# Antibody Fv variants against a HicB family protein from Peptoniphilus

The target was a HicB family protein from Peptoniphilus: MKLLKYKNLSGSYTFDSRDNVYIGKILGIEGFFSFFGDTEEEAIQDFREACKCYLEYSEPSVKD

The starting binder was an antibody Fv: VH: EVQLVQSGAEVKKPGSSVKVSCKASGGTFRDLTISWVRQAPGQGLEWMGVINLFKGKTNYAQKFQGRVTITADESTSTAYMELSSLRSEDTAVYYCARFDYDDGEKDSWGQGTLVTVSS VL: NFMLTQPHSVSESPGKTVTISCTRSSGKIRWFPVQWYQQRPGSAPTTVIYEFYRRASGVPDRFSGSIDSSSNSASLTISGLKTEDEADYYCQSWDISRSAIVFGGGTKLTVL

Modelled complex:
């Protein structure tokens, strides 16, 4: 299991040999928010996209 | 493991209200998130709303906003769903269900409560 | 809001394989874990699959779940069909608020 960070969010992921994909979830949030990638790099990018989606919904803003 | 036991079947007249209870056992009641789901005869499952006990928050499906109230009593480990202004189309089986945010293996359903609305 | 779309019904012979689809209308399905429930007549639903592909306790390994990101769908596959598998099947997922859930319309499985 490997750990990721994006701003104040953390995620964890592992390789699932059954489906041959990297699968993970955002940690420490209410509800289940997952991410996937065929490669490790794709999973990390999907984690960032999932985090952006969560933050835009949870703390909406017009500009940074 | 959380078990959910609901109150018995009810027959109601149009325009009245119904309050269905859902007693939880096993686990810590304040940590639960309890949803209410109904099923009209021959129809699919319809989510009505949820109470998140550890946040103290409710959220209702827009279709039921203004008619449904979901509450809980920690002293009896019991959640309640009240639906007002009943109509014949509210005839359904009403379920309470626990959906676990961190581990979907822990999902639990009550046995269902038939509410019949007829004149 | 979003919808989960399932075929209304599917049928197949004993011993064969059936797949039930569940397509999410908005938001990426891979971000919002999908559960599958089995409901026999007169009974409450019971969990078959949780978190896309994990079998609930006591569920035979002939039940499996999967996702397809390109079609934004999840699937329940039942191999070695038995007459006892005849039931209604519902997929379920979360909306972005994480406090609301949506059920698919349900699929009636007939085993002929």
């Amino acid at each position: 299991m490997k750990l990721l960070k994006y701003k104040n969010l953390s995620g964890s992921y592992t390789f699932d040999s059954r489906d041959n994909v990297y699968i993970g979830k955002i940690l420490g949030i209410e509800g289940f928010f997952s991410f996937f990638g065929d490669t490790e790099e794709e999973a990390i990018q999907d984690f960032r996209e999932a985090c952006k989606c969560y933050l835009e919904y949870s703390e909406p803003s017009v500009k940074d | 493991e959380v078990q959910l036991v609901q109150s018995g079947a009810e027959v109601k007249k149009p325009g009245s209200s119904v309050k269905v209870s859902c007693k939880a056992s096993g686990g810590t009641f304040r940590d639960l998130t309890i949803s209410w789901v109904r099923q009209a005869p021959g129809q699919g499952l319809e989510w009505m709303g949820v109470i998140n006990l550890f946040k103290g928050k409710t959220n209702y499906a827009q279709k039921f906003q203004g008619r449904v109230t979901i509450t809980a009593d920690e002293s009896t480990s019991t959640a309640y769903m009240e639906l007002s202004s009943l109509r014949s189309e509210d005839t359904a089986v009403y379920y309470c269900a626990r959906f676990d945010y961190d581990d979907g293996e822990k999902d639990s359903w009550g046995q269902g409560t038939l509410v019949t609305v007829s004149s | 809001n979003f919808m989960l779309t399932q075929p209304h019904s599917v049928s197949e012979s004993p011993g064969k394989t059936v797949t039930i689809s569940c397509t999410r209308s908005s938001g990426k399905i891979r971000w919002f874990p999908v559960q599958w429930y089995q409901q026999r007549p007169g009974s409450a639903p019971t969990t078959v699959i949780y978190e896309f592909y994990r079998r609930a306790s006591g569920v035979p390994d002939r039940f499996s779940g999967s996702i397809d990101s390109s079609s934004n769908s999840a699937s329940l596959t039942i191999s070695g069909l038995k007459t006892e598998d005849e039931a209604d099947y519902y997929c379920q997922s979360w909306d972005i608020s994480r406090s609301a859930i949506v059920f698919g319309g349900g699929t009636k499985l007939t085993v002929l």

H: and L: mark the binder's heavy and light chains, and residues without a prefix belong to the target. Numbering runs sequentially along each chain, with no antibody scheme applied.

The site centred on a target loop, L27 to F33, and the strand that follows through F36. Helical residues from D46 to Y57 lay on one side, with T14, D16, R18, I23 and K25 on the other. All structures and binding effects here, however plausible, were computed rather than measured. Each step edited the best design so far, called the working design.

## Step 1: L:W31→Y/L:F52→I

L:W31, in CDR-L1, sat against F33, E49, A50 and C53, hydrogen-bonded to D46 and paired backbones with S34. L:F52, in CDR-L2, rested on F36.

With these edits, the complex was predicted to form far less readily, and both were dropped. No reliable pose emerged. Tyrosine may fill the tryptophan's space poorly, though losing the L:F52 ring could also have mattered.

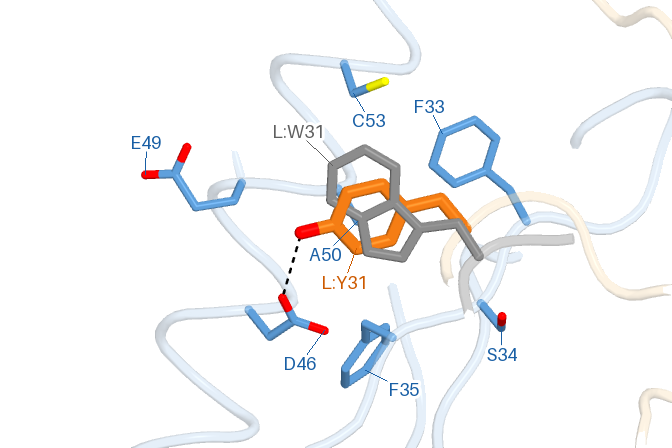
L:W31→Y near F33, D46 and C53, with the old side chain gray, the new one orange and target residues blue. Throughout, dashed lines are the polar contacts of just the one model drawn; some don't hold up in repeat predictions, and the text doesn't count them.

## Step 2: L:R30→L/L:R98→Y

L:R30 had a salt bridge to D46, a contact with F36 and a backbone hydrogen bond to S34. L:R98, in CDR-L3, bonded to the E30 backbone and touched G31 and Y54.

Per the model, the pair probably impaired recognition, so it was set aside. Leucine kept S34 and F36, while tyrosine met G31 and F32. Losing the arginine salt bridge plausibly hurt, even though L:K28 picked up D46.

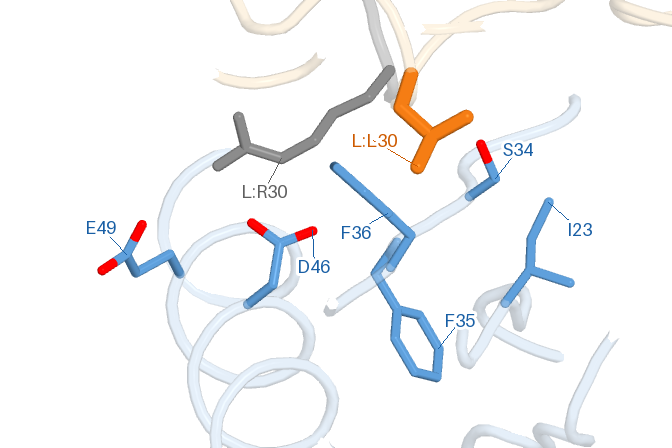
L:R30→L beside S34, F36 and D46.

## Step 3: L:F32→M/L:Y53→K

L:F32 leaned on F33. L:Y53, in CDR-L2, hydrogen-bonded to D16 and lay against R18 and I23.

The variant showed a predicted affinity loss and was not kept. Methionine found no lasting partner, and lysine reached F36 in a shifted pose. CDR-L1 lost hydrogen bonds to S34 and D46, suggesting that one or both rings had helped position it.

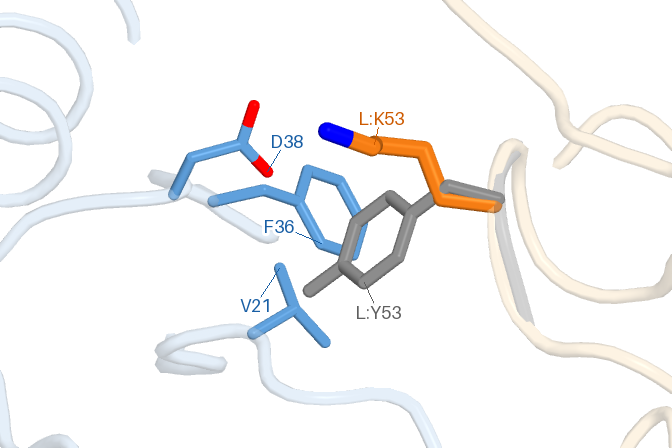
L:Y53→K near V21, F36 and D38, with the old binder laid onto the new pose.

## Step 4: L:E51→D/L:Y53→L/L:I96→W

L:E51 only grazed F32, L:Y53 bonded to D16, and L:I96, in CDR-L3, nestled against C53 and Y57.

Carrying these edits, the binder was greatly impaired in modelled binding, and the working design stood. Aspartate made no steady contact, leucine touched D19, and tryptophan met F33, Y57 and S58. Its bulk may have suited the helix poorly, but that effect was not isolated.

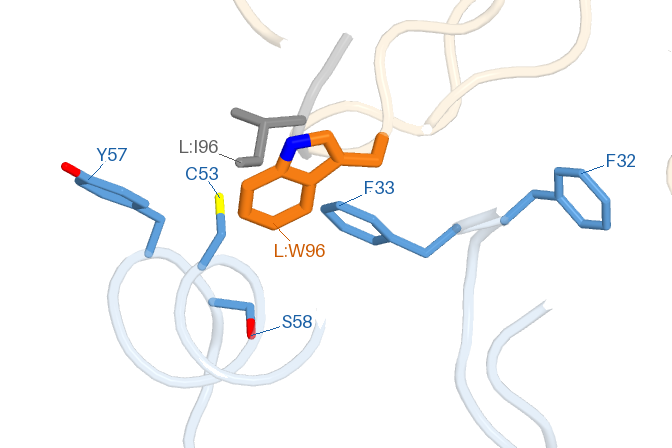
L:I96→W among F33, C53, Y57 and S58.

## Step 5: L:R30→M/L:W31→L

These CDR-L1 neighbours both engaged S34 and D46, with the tryptophan also spanning F33 and the helix.

Against the working design, the prediction came out far worse, and neither edit stayed. The binder could not be placed with confidence. Neither replacement offers a side-chain donor for D46, and leucine covers less surface than an indole, which may explain the result.

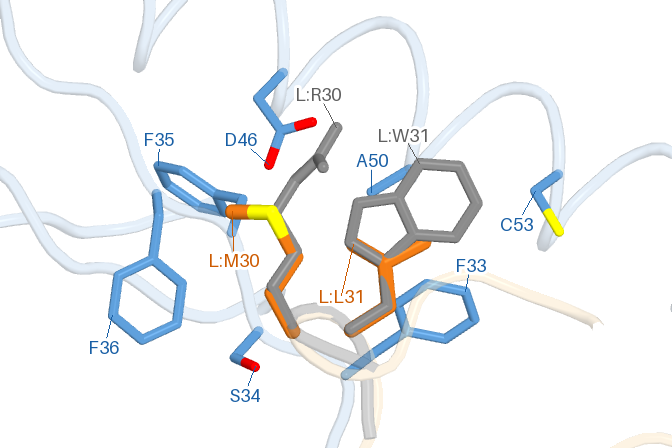
L:W31→L/L:R30→M laid onto the earlier design's pose, near F33, F36 and D46.

## Step 6: H:D102→I/L:F32→P/L:I96→P

H:D102, in CDR-H3, brushed K25. L:F32 contacted F33, and L:I96 met C53 and Y57.

This binder was expected to bind much more weakly and was discarded. It had no dependable pose. Proline restricts the backbone and removes its amide hydrogen, so either light-chain loop might have been distorted.

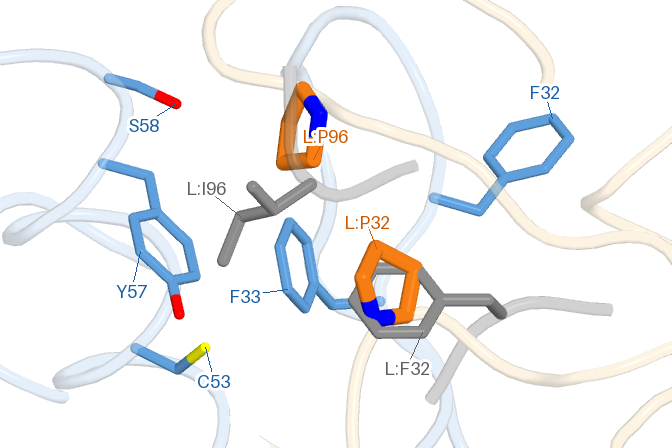
L:I96→P/L:F32→P near F33, C53 and Y57.

## Step 7: H:Y101→W/L:S97→V

H:Y101, in CDR-H3, lay over E30 and G31, while L:S97 touched Y57.

After these edits, the modelled complex formed more readily, and the variant became the working design. Tryptophan extended its reach to F32, valine stayed on Y57, and H:D102 gained a backbone hydrogen bond to K25. Broader loop coverage or a more hydrophobic partner for Y57 could have helped.

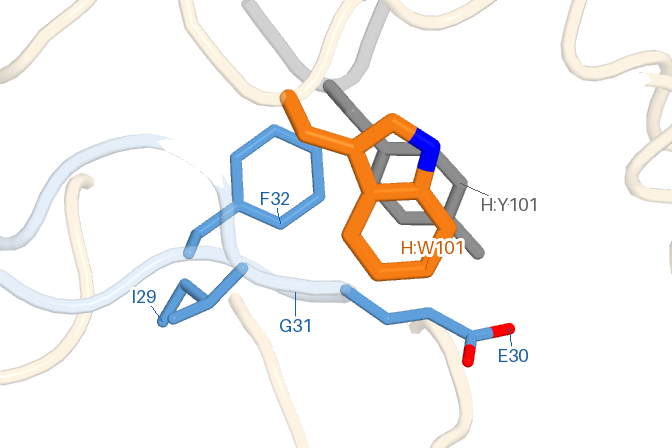
H:Y101→W beside E30, G31 and F32.

## Step 8: H:W101→F/H:D102→Y/L:Y53→I

H:W101 covered E30 through F32, and H:D102 had its backbone bond to K25. L:Y53 bonded to D16 and touched I23.

The model indicated that these edits probably enhanced recognition, and all were carried forward. Phenylalanine kept only F32, but H:Y102 lay against K25 and F32 and bonded to the F33 backbone. Isoleucine touched D16 and made a backbone bond to R18. These additions may have outweighed the lost contacts.

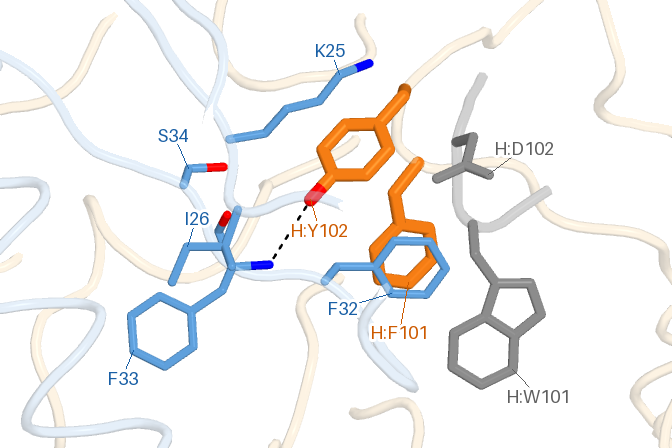
H:D102→Y/H:W101→F near K25, F32 and F33, with the old binder laid onto the new pose.

## Step 9: H:Y102→L/L:W31→V/L:F32→W

H:Y102 engaged K25, F32 and F33. L:W31 still bridged F33, S34 and the helix, and L:F32 adjoined F33.

The result was a large loss in predicted affinity, leaving the working design in place. No convincing arrangement was found. Valine's small size and inability to bond to D46 made it a suspect, consistent with the other L:W31 replacements.

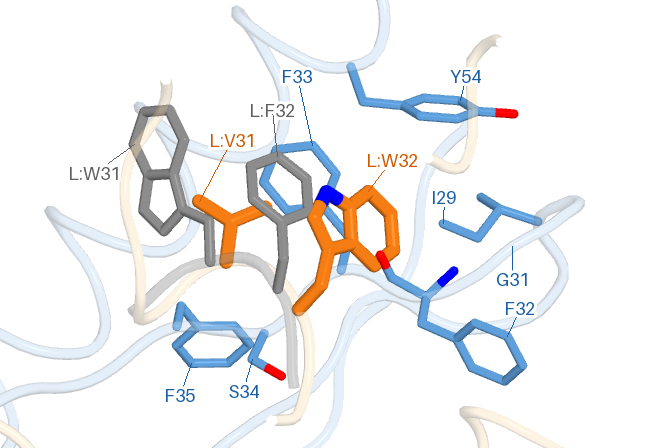
L:W31→V/L:F32→W laid onto the earlier design's pose, near F32, F33 and S34.

## Step 10: H:F101→Y/H:Y102→D/L:R54→Y

H:F101 touched F32, and H:Y102 engaged K25, F32 and F33. L:R54, in CDR-L2, only skimmed T14 and D16.

With this set, the binder improved in computed binding and took over as the working design. H:Y101 covered E30 through F32, while H:D102 contacted L27 and hydrogen-bonded with K25 and the G28 backbone. L:Y54 bonded to T14, and H:N52 to E30. The gain might reflect the T14 bond, a better seat on the loop, or both.

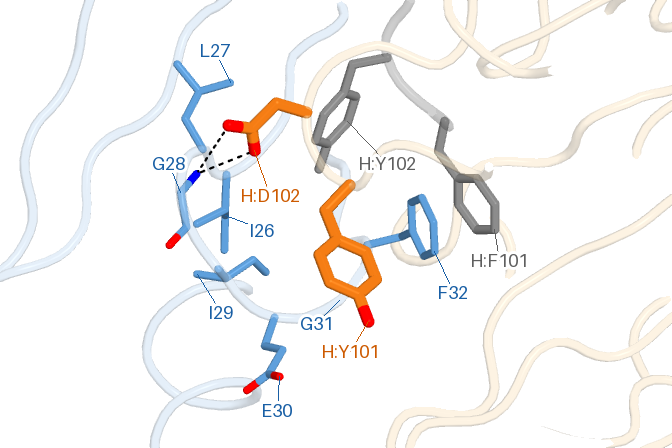
H:Y102→D/H:F101→Y along L27 to F32, with the old binder laid onto the new pose.

## Step 11: H:G56→D/H:Y101→F/L:R30→E

H:G56, in CDR-H2, had no stable target contact. H:Y101 covered the loop, and L:R30 paired with D46.

The prediction was far worse than for the working design, which was retained. No pose was trustworthy. Glutamate probably repelled D46, although the heavy-chain edits may have contributed.

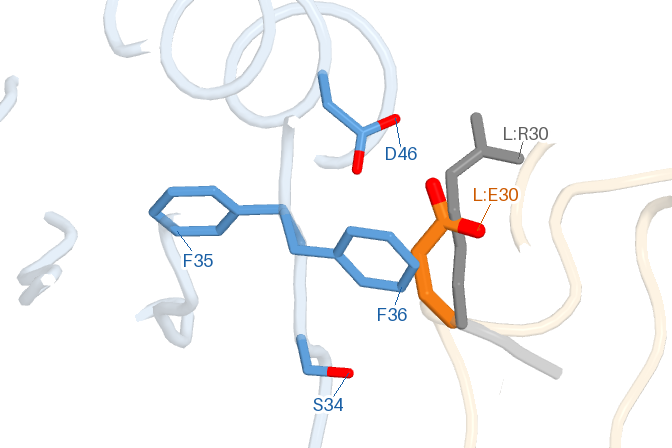
L:R30→E near S34, F36 and D46.

## Step 12: H:Y101→F/L:I96→V

H:Y101 rested on E30, G31 and F32, and L:I96 now sat against F33 and Y57.

This binder was predicted to bind more weakly and was passed over. Both replacements kept the same partners, so the contacts did not explain the loss.

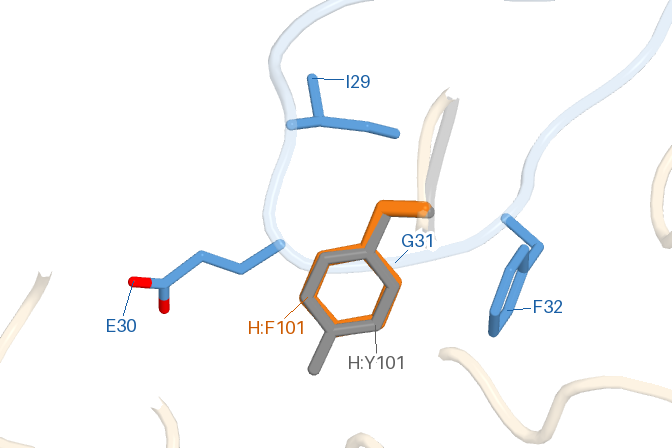
H:Y101→F beside E30, G31 and F32.

## Step 13: H:D100→E/H:D102→T/L:E51→H

H:D100 lightly brushed F32, and H:D102 held K25, L27 and G28. L:E51 by now formed a salt bridge with K25.

Upon these edits, the computed complex formed far less readily, and none was kept. Glutamate and histidine lacked steady contacts, and threonine merely grazed F32. H:Y101 lost E30 and G31, and a salt bridge from H:K57 to E30 disappeared, suggesting a wider release of the loop.

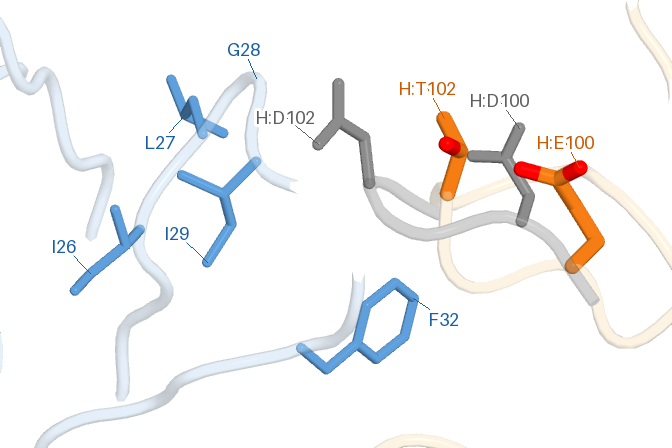
H:D102→T/H:D100→E near L27, G28 and F32.

## Step 14: H:N52→Y/H:D102→E/L:W94→L

H:N52, in CDR-H2, bonded to E30, and H:D102 engaged K25, L27 and G28. L:W94, in CDR-L3, covered G31 and F32.

According to the model, recognition was probably severely impaired, so the working design stayed. Tyrosine lost E30, glutamate retained only K25, and leucine kept only G31. Aspartate's short reach may have suited G28 better than the same charge on a longer arm.

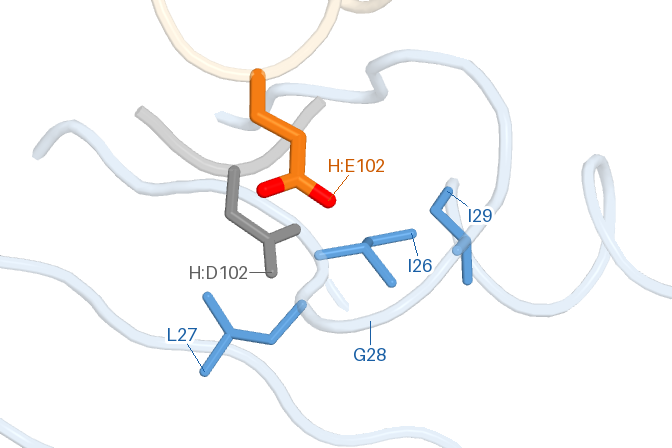
H:D102→E beside I26, L27, G28 and I29.

## Step 15: H:Y101→F/L:R30→E/L:I96→K

H:Y101 lay along E30 to F32, L:R30 bridged to D46, and L:I96 contacted F33 and Y57.

Predicted affinity fell steeply, and the variant was dropped. Its placement was too uncertain to read contacts. An acid facing D46 and a charge in a hydrophobic patch were both plausible liabilities.

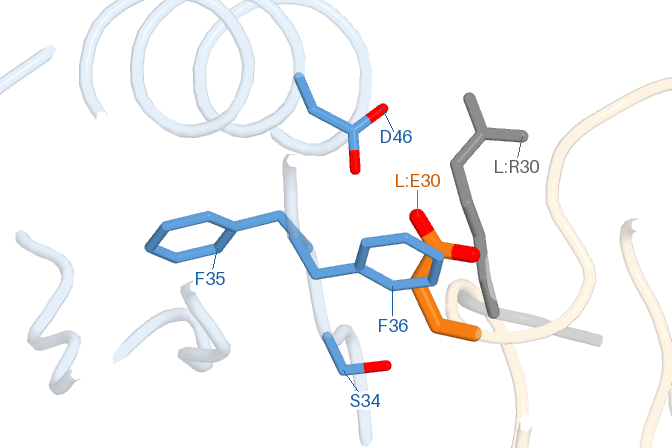
L:R30→E with S34, F35, F36 and D46.

## Step 16: H:K55→R/L:F52→S/L:Y54→T

H:K55, in CDR-H2, scarcely reached E30. L:F52 rested against I23 and F36, and L:Y54 bonded to T14.

Bearing these edits, the binder was impaired in predicted binding and was not adopted. Arginine bonded to the G28 backbone and formed a salt bridge with E30, but H:K57 lost its own. Serine only skimmed F36, and threonine lost T14. Trading salt bridges apparently could not offset removing the rings.

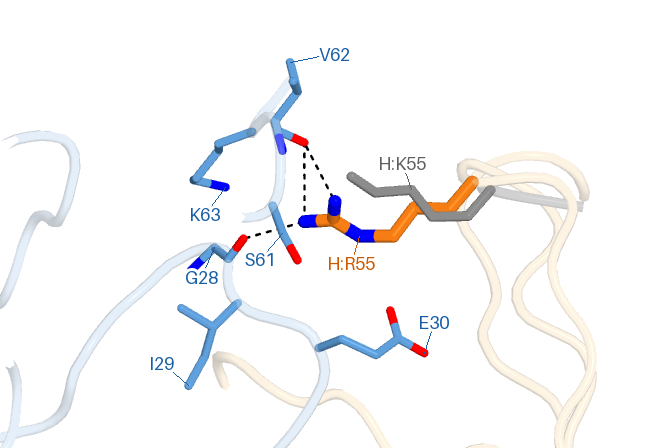
H:K55→R near G28, I29 and E30.

## Step 17: H:D102→Y/L:R30→D

H:D102 met K25, L27 and G28, while L:R30 engaged S34, F36 and D46.

Compared with the working design, the variant was computed to be far worse and was rejected. No credible pose resulted. Because H:Y102 had been accommodated in step 8, repulsion between L:D30 and D46 seemed the likelier cause.

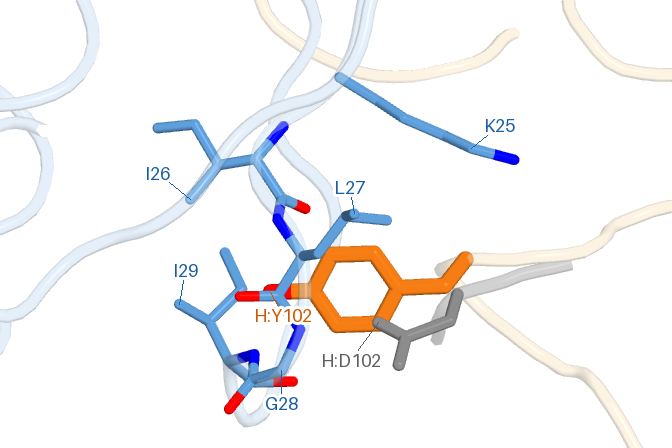
H:D102→Y laid onto the earlier design's pose, near K25, L27 and G28.

## The resulting design

The best design overall came from step 10: VH: EVQLVQSGAEVKKPGSSVKVSCKASGGTFRDLTISWVRQAPGQGLEWMGVINLFKGKTNYAQKFQGRVTITADESTSTAYMELSSLRSEDTAVYYCARFDYDDGEKDSWGQGTLVTVSS VL: NFMLTQPHSVSESPGKTVTISCTRSSGKIRWFPVQWYQQRPGSAPTTVIYEFIYRASGVPDRFSGSIDSSSNSASLTISGLKTEDEADYYCQSWDIVRSAIVFGGGTKLTVL

It was predicted to bind far better than the start, with a confidently modelled interface. The heavy chain had returned to its starting sequence, leaving L:Y53→I/L:R54→Y/L:S97→V as the net change. None of these was tested alone.

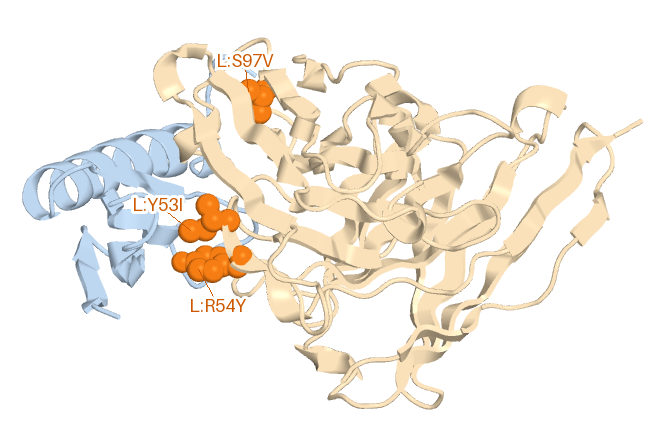
The whole final complex, with the target pale blue, the binder pale orange and side chains that differ from the start as orange spheres.

## What this target wants from a binder

In CDR-L1, the predictions favored tryptophan at L:31, spanning F33 and the helix, and arginine at L:30, opposite D46. Around them, they favored hydrophobic contacts: L:F32 on F33, L:F52 on I23 and F36, and branched L:I96 and L:V97 on Y57. The preferred CDR-L2 also placed L:I53 against D16 and I23, acidic L:E51 by K25, and L:Y54 within bonding reach of T14.

Along the target loop, they favored aromatic H:Y101 and L:W94, with H:N52 and H:K57 as polar partners for E30. The best design had a short acid at H:102, although tyrosine also served in another combination.

As far as grouped edits could show, the predictions argued against acids at L:30, smaller residues at L:31 or L:52, and proline, charge or extra bulk at L:96.